Biochemist: The target is transcription elongation factor GreA from Candidatus Dojkabacteria: MNQDVILTKDGLEELKKELEERKETIREKIAQDIKRASEQGDLSENAAYRASMEEKEFNENRISDLEKLISRAVVEKVNKKDSKAGLGERVMVRRKSDGAKREYVLVGDNEADPSQYKISIDSPIGQSLHGRKVGDSVMVQMPNGEEEFEILEVK

The starting design is a 68-residue minibinder: SEERRLRERLLKQYYRYQRGKLEAAGLPLSLKEFRKIFDEAYRKGKLRELLNPEVFKRLVEEYRRRAQ

Modelled complex:
């Protein structure tokens, strides 16, 4: 049973920064939104009030999640000189179908952004690349079907 | 309107936090697709259900099935 959350150092600092902002700044802004909306009459029919209350609920839920993630966080030690693809590393691949090169960054679930080629290490693509070395070829499940990639570089 | 702006901000916050979990599960969604799920949940007063991973995964799968 895995209770730890493995993160990069930068990833953990970003979570801590988000938690602070949500507790110190965003909470107050939401309270101001609720107050402003409540001054507009019947609260049961007030769409802005309802939207502000939904924002409050989301923010409080996110704060709770962040506290849990941070309390379980384990920062992966640096000094990974084994040239294997892992958390926080950049993996250059060549798609064998057309020779195109692509660089992915392996990150945690909460850091993923496919538009910037930041992929979760637990995603199908990330799991296919995890632990691979330069020269390996792997089959990767893409949204549009399977593709074969060759690992060109791991940084 | 103010409600519309607040709702759009909320949509983007939900999308940001759900996106990585969906990709880890092999169910990537575009913002356009996510908006349809969000808007329905918002209208029904059930946004909290989107915070439950199992419920959200089923909603995504159901959306995909109907969108074929």
């Amino acid at each position: 049973m895995n209770q730890d959350v493995i993160l990069t150092k930068d990833g953990l600092e970003e979570l801590k920064k988000e938690l602070e902002e949500r507790k110190e700044t965003i909470r107050e802004k939401i309270a101001q939104d609720i107050k402003r909306a409540s001054e507009q009459g019947d609260l049961s029919e007030n769409a802005a009030y309802r939207a502000s209350m939904e924002e409050k609920e989301f923010n409080e839920n996110r704060i709770s999640d962040l506290e849990k993630l941070i309390s379980r966080a384990v920062v992966e030690k640096v000094n990974k000189k084994d040239s294997k693809a892992g958390l926080g590393e950049r993996v250059m691949v060549r798609r064998k179908s057309d020779g195109a090169k692509r660089e992915y960054v392996l990150v945690g679930d909460n850091e993923a952004d496919p538009s910037q080629y930041k992929i979760s290490i637990d995603s199908p693509i990330g799991q296919s690349l995890h632990g691979r070395k330069v020269g390996d070829s792997v089959m990767v499940q893409m949204p549009n079907g399977e593709e074969e990639f060759e690992i060109l570089e791991v940084k | 309107s103010e409600e519309r702006r607040l709702r759009e901000r909320l949509l983007k916050q939900y999308y940001r936090y759900q996106r990585g979990k969906l990709e880890a599960a092999g169910l990537p969604l575009s913002l356009k697709e996510f908006r349809k799920i969000f808007d329905e949940a918002y209208r029904k007063g059930k946004l909290r259900e989107l915070l439950n991973p199992e419920v959200f995964k089923r909603l995504v799968e159901e959306y995909r099935r109907r969108a074929q």

How does it sit on GreA?

Structural biologist: All the structures and binding effects here are computed, not measured, so they may be mistaken. The binder's first helix lies against a helical stretch of the target running from Ala47 to Arg62, and its far end reaches a target loop at Asp113 and Pro114. The binder's third helix adds contacts with the target's Glu54, Glu57, Phe58 and Asn61.

Biochemist: With that as the working design, what does arginine in place of the binder's Glu2 do?

Structural biologist: It is predicted to bind more weakly. Glu2, at the start of the first helix, forms a salt bridge with the target's Arg36, though it also lies near the negative Asp33. Arginine pairs with the target's Glu45 but puts a positive charge against Arg36, probably a poor trade. Glu2 stays.

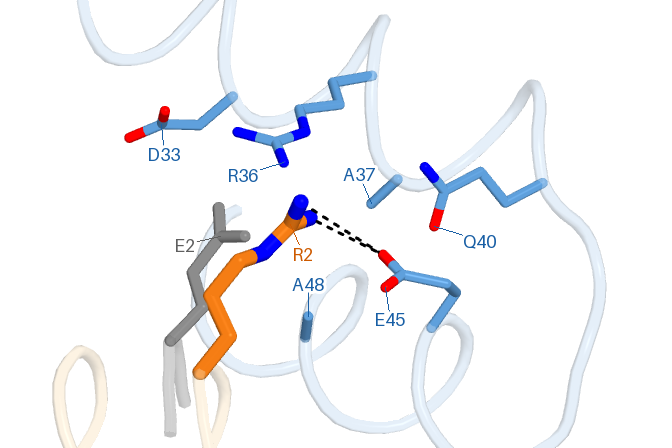
Arginine (orange) in place of Glu2 (gray), with target residues including Asp33, Arg36 and Glu45 in blue. In every panel, a dashed line is a polar contact in that particular model; only those that persist from model to model count as bonds in the text.

Biochemist: And isoleucine in place of Val55?

Structural biologist: Predicted binding is about the same. This position is in the binder's fourth helix, where neither side chain makes lasting contact with GreA. The working design keeps valine.

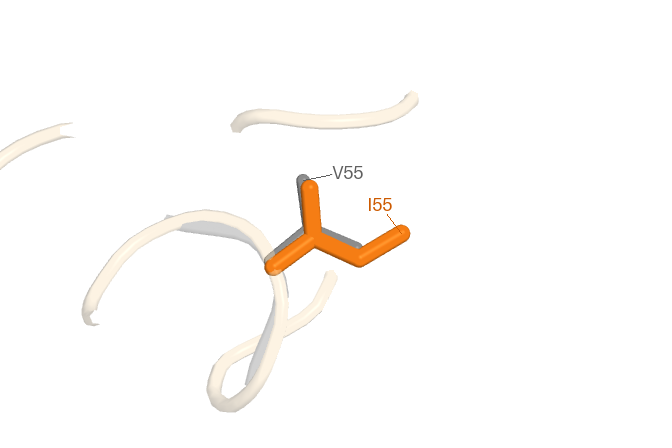
Isoleucine in place of Val55, with no target residue near enough to show.

Biochemist: What about phenylalanine in place of Gln13?

Structural biologist: That design is predicted to bind far more weakly and is dropped. Gln13, midway along the first helix, hydrogen-bonds to the target's Arg22 and rests against its Phe58. Phenylalanine cannot make that bond, which may explain the loss, but the variant has no reliable placement to inspect.

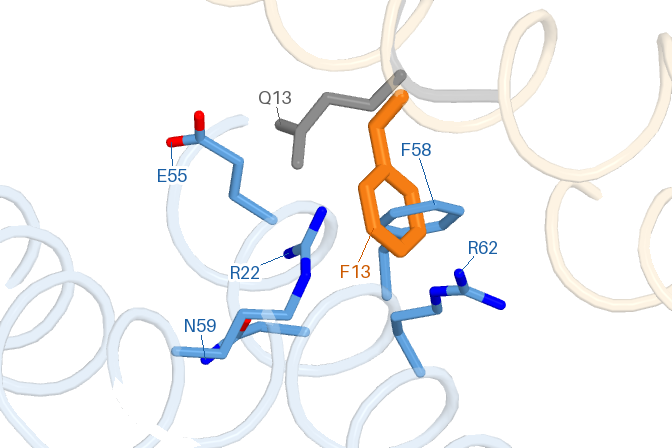
Phenylalanine in place of Gln13, overlaid on the earlier pose beside the target's Arg22 and Phe58.

Biochemist: Glutamine in place of Glu3, together with valine in place of Ala24?

Structural biologist: Much weaker binding is predicted, so neither is kept. At opposite ends of the first helix, Glu3 lies against the target's Ala47 and Ala48, while Ala24 just grazes its Asp109, Ser120, Asp122 and Ser123. How the variant sits is uncertain, and either mutation could be responsible.

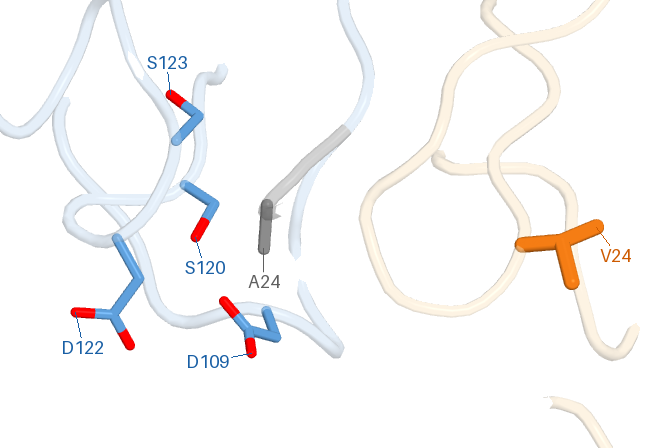
Valine in place of Ala24, overlaid on the earlier pose near the target's Asp109, Ser120, Asp122 and Ser123.

Biochemist: How does arginine in place of Leu6 fare?

Structural biologist: It is predicted to bind far more weakly and is set aside. Leu6, in the first helix, covers the target's small, nonpolar Ala51. A long, charged side chain plausibly suits that spot poorly, although no dependable model of the complex emerges.

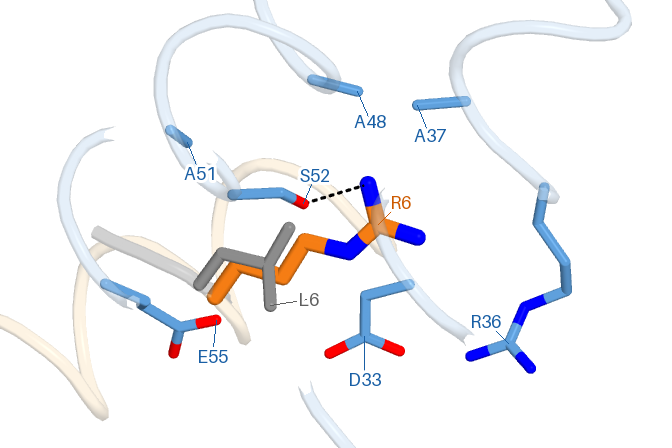
Arginine in place of Leu6, with the target's Arg36, Ala51 and Glu55.

Biochemist: Tryptophan in place of Tyr17, plus histidine in place of Arg48?

Structural biologist: This pair is also expected to bind far more weakly, and is discarded. Tyr17 leans on the target's Phe58 and Arg62, and Arg48, in the binder's third helix, forms a salt bridge with the target's Glu57. Tryptophan may be too bulky, or the shorter, mostly neutral histidine may lose the bridge. Without a trustworthy pose, both remain guesses.

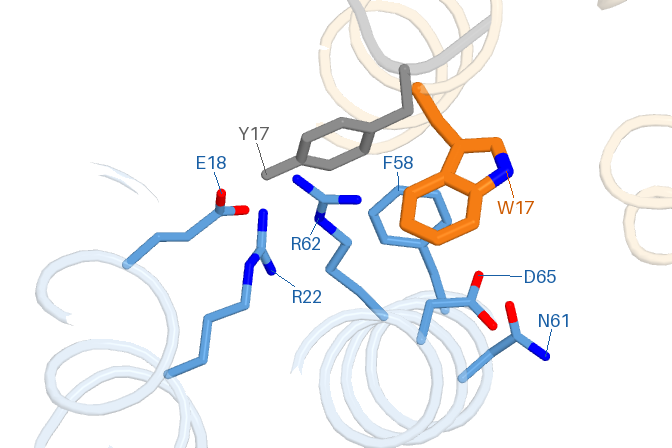
Tryptophan in place of Tyr17, overlaid on the earlier pose near the target's Phe58, Arg62 and Asp65.

Biochemist: What of methionine in place of Gln13 with phenylalanine in place of Leu51?

Structural biologist: Predicted binding falls sharply, and neither carries forward. Methionine lacks the amide that bonds to the target's Arg22, while phenylalanine adds bulk where the third helix's Leu51 meets the target's Phe58 and Asn61. Either could matter, but the variant cannot be placed with confidence.

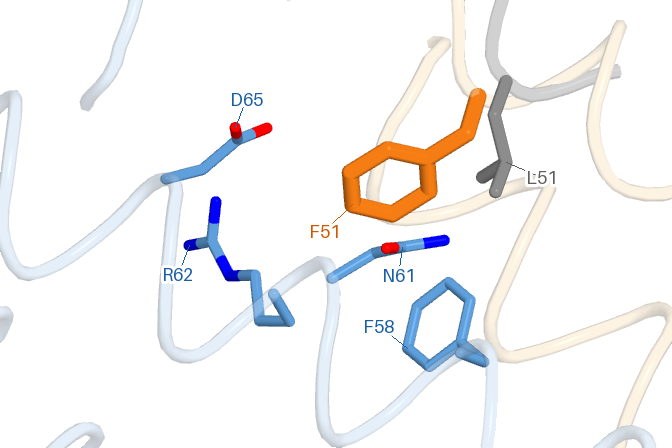
Phenylalanine in place of Leu51, with the target's Phe58 and Asn61.

Biochemist: And isoleucine in place of Leu6?

Structural biologist: This one is predicted to bind more tightly and becomes the working design. Isoleucine keeps the contact with the target's Ala51 and also reaches its Glu55. It is hydrophobic like leucine but branches closer to the backbone, a shape that seems to fit this surface better.

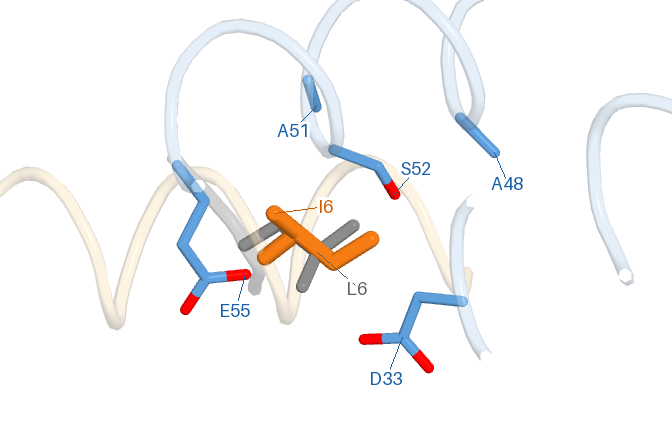
Isoleucine in place of Leu6, with the target's Ala51 and Glu55.

Biochemist: On that background, what does alanine in place of Val55 do?

Structural biologist: It leaves predicted binding essentially unchanged. Like valine, alanine has no persistent contact with the target from here, so size appears to matter little. Valine stays.

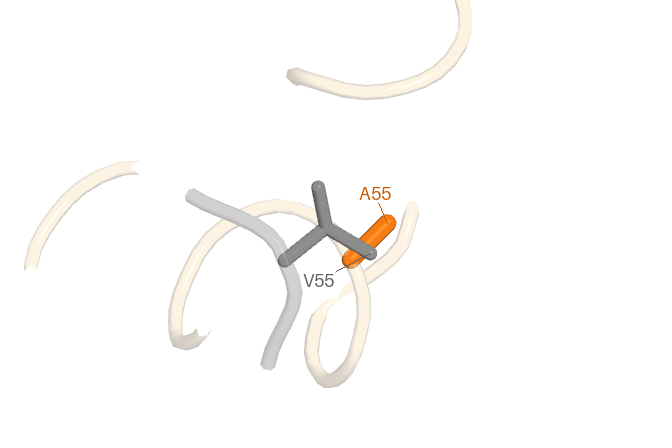
Alanine in place of Val55, with no target residue close enough to draw.

Biochemist: Leucine in place of Tyr14, and isoleucine in place of Glu23?

Structural biologist: The design is predicted to bind much more weakly and is not kept. Both first-helix positions retain their target partners, Phe58 and Pro114 respectively, but other contacts shift. The binder's Tyr17 loses a hydrogen bond it makes to the target's Asp65 in the working design, and its Arg48 and Leu51 no longer nestle against the target's Glu57 and Asn61. Ile6 gains contact with the target's Asp33, while the binder's Arg5 approaches the like-charged target Arg36. These shifts may explain the loss, but cannot be traced to either mutation alone.

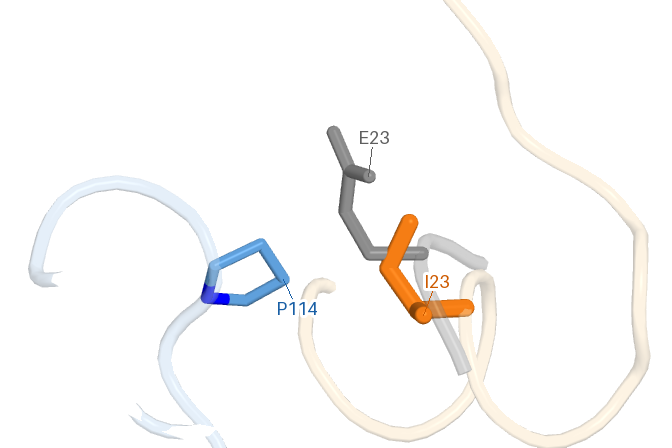
Isoleucine in place of Glu23, with the target's Pro114.

Biochemist: How about glutamine in place of Arg19?

Structural biologist: It is predicted to bind about as tightly, so arginine remains. The salt bridge from Arg19 to the target's Asp113 gives way to a contact with neighbouring Pro114, suggesting that this charge pair is dispensable.

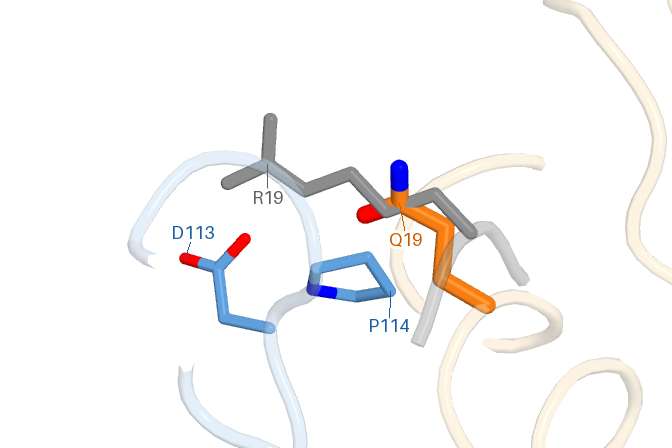
Glutamine in place of Arg19, with the target's Asp113 and Pro114.

Biochemist: Leucine in place of Tyr17, along with leucine in place of Phe56?

Structural biologist: With both, the binder is predicted to bind more tightly, and they join Ile6 in the working design. Tyr17 touches the target's Phe58 and hydrogen-bonds to its Asp65. Leu17 gives up that bond and lies against the target's Phe58 and Arg62, perhaps fitting the ring and arginine's hydrocarbon stem more neatly. Position 56, in the binder's fourth helix, has no stable target contact before or after, but could act through the fold, so the credit belongs to the pair.

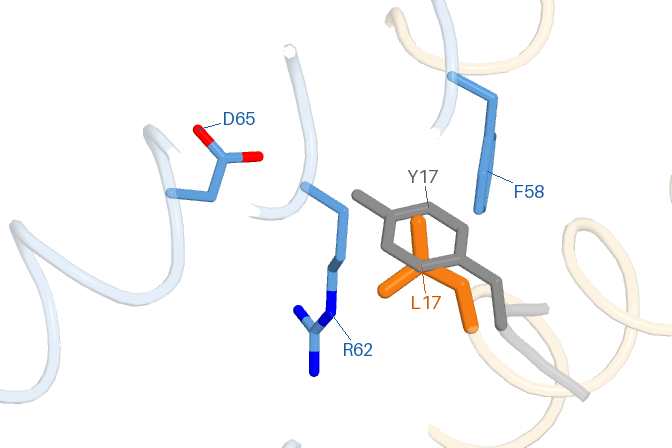
Leucine in place of Tyr17, with the target's Phe58, Arg62 and Asp65.

Biochemist: What does arginine in place of Glu2 do in this working design?

Structural biologist: Here it is predicted to bind far more weakly. Glu2 bridges to the target's Arg36 and touches its Ala48. Arginine pairs with the target's Asp33 instead, but again presses against Arg36. In both backgrounds, a new salt bridge apparently fails to offset turning that attraction into repulsion. Glutamate is retained.

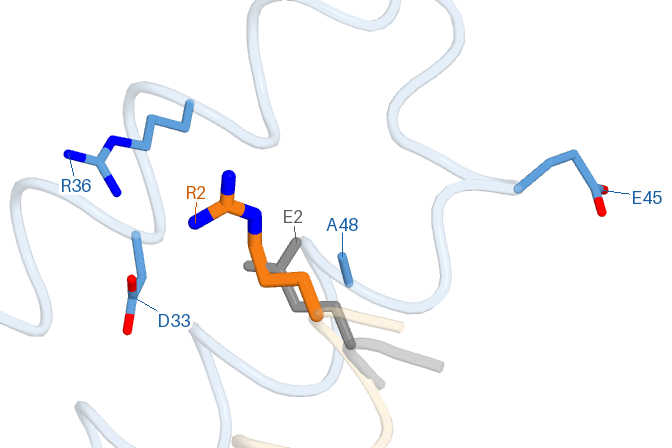
Arginine in place of Glu2, with the target's Asp33, Arg36 and Ala48.

Biochemist: And leucine in place of Gln13?

Structural biologist: The prediction is much weaker binding, with no convincing placement, so Gln13 stays. Leucine, like phenylalanine and methionine, could offer nonpolar surface to the target's Phe58, but none can replace the hydrogen bond to its Arg22. That is the likely common problem.

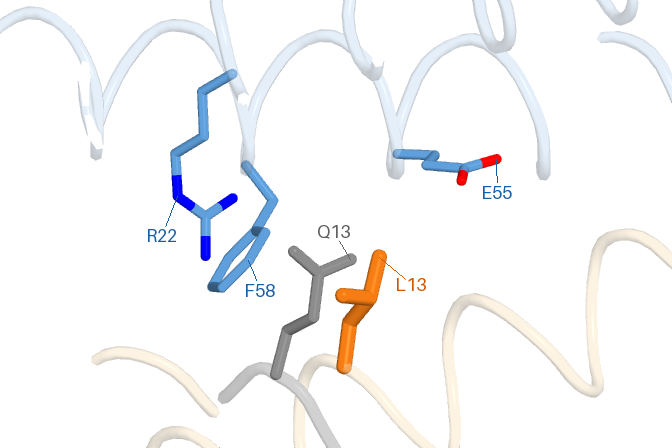
Leucine in place of Gln13, with the target's Arg22, Glu55 and Phe58.

Biochemist: Aspartate in place of Glu3, with tyrosine in place of Leu10?

Structural biologist: This design is predicted to bind far more weakly, and both mutations are dropped. Glu3 touches the target's Ala47, and Leu10 sits among its Glu54, Glu55 and Phe58. Aspartate may fall short, or tyrosine may crowd the site; the variant's pose is too uncertain to say.

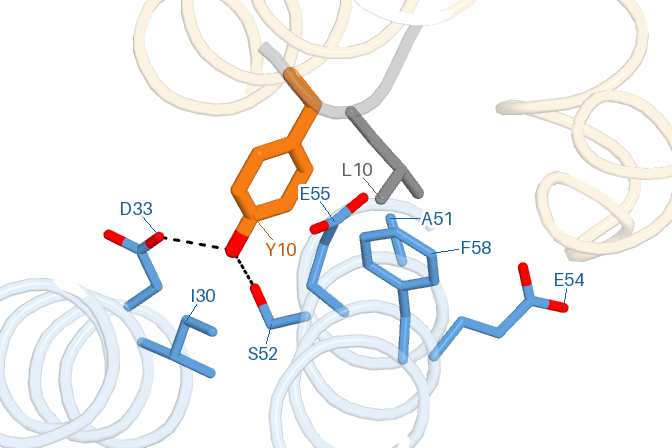
Tyrosine in place of Leu10, with the target's Glu54, Glu55 and Phe58.

Biochemist: What about glutamine in place of Glu23?

Structural biologist: Predicted binding hardly moves. Glutamine leaves the target's Pro114 for its Ile119 and Ser123 and hydrogen-bonds to the backbone of Ser120, while the binder's Ala24 gains contact with the target's Asp122. The contacts don't explain why no benefit follows. Glu23 is kept.

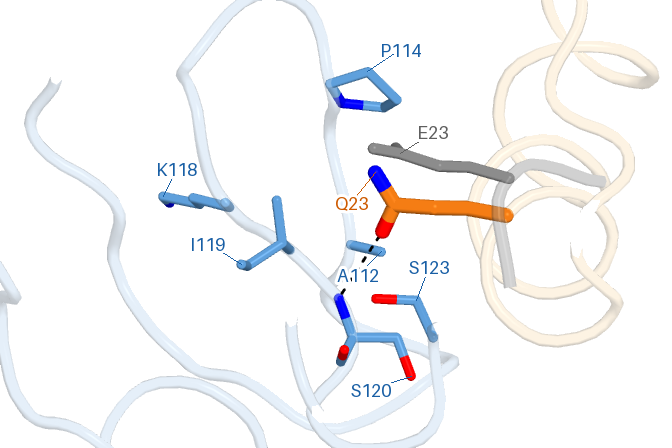
Glutamine in place of Glu23, with the target's Pro114, Ile119, Ser120 and Ser123.

Biochemist: Which design is best overall?

Structural biologist: The one with isoleucine in place of Leu6 and leucine in place of both Tyr17 and Phe56. It is predicted to bind far more tightly than the start, with a confidently modelled interface. Its sequence is: SEERRIRERLLKQYYRLQRGKLEAAGLPLSLKEFRKIFDEAYRKGKLRELLNPEVLKRLVEEYRRRAQ

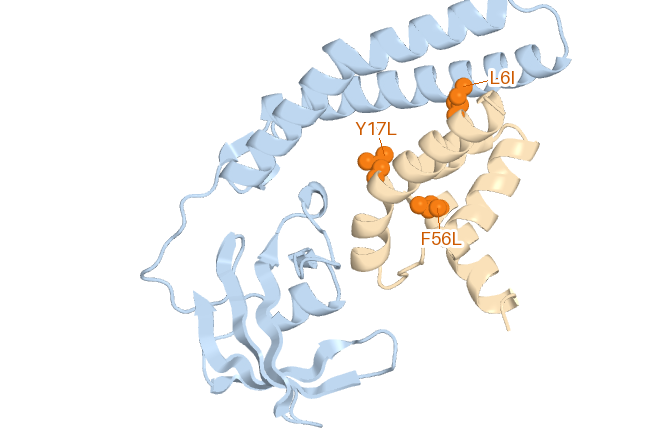
The final complex, with GreA pale blue, the binder pale orange, and its Ile6, Leu17 and Leu56 side chains as orange spheres.

Biochemist: So what does this target want from a binder?

Structural biologist: The predictions favor a first helix with hydrophobic side chains along the target's Ala51 to Phe58: isoleucine at binder position 6, Leu10, Tyr14, and leucine at 17, whose benefit is seen only alongside Leu56. They also favor specific polar partners, Gln13 for the target's Arg22 and an acidic Glu2 for its Arg36. From the third helix, Leu47 meets the target's Glu54 and Arg48 pairs with its Glu57.

Binder positions 19 and 23 tolerate glutamine, and 55 tolerates alanine or isoleucine, without predicted gain. The predictions argue against arginine at 2 or 6 and nonpolar residues at 13. Bulkier aromatics at 10, 17 or 51 also look risky, though each appears only alongside another mutation.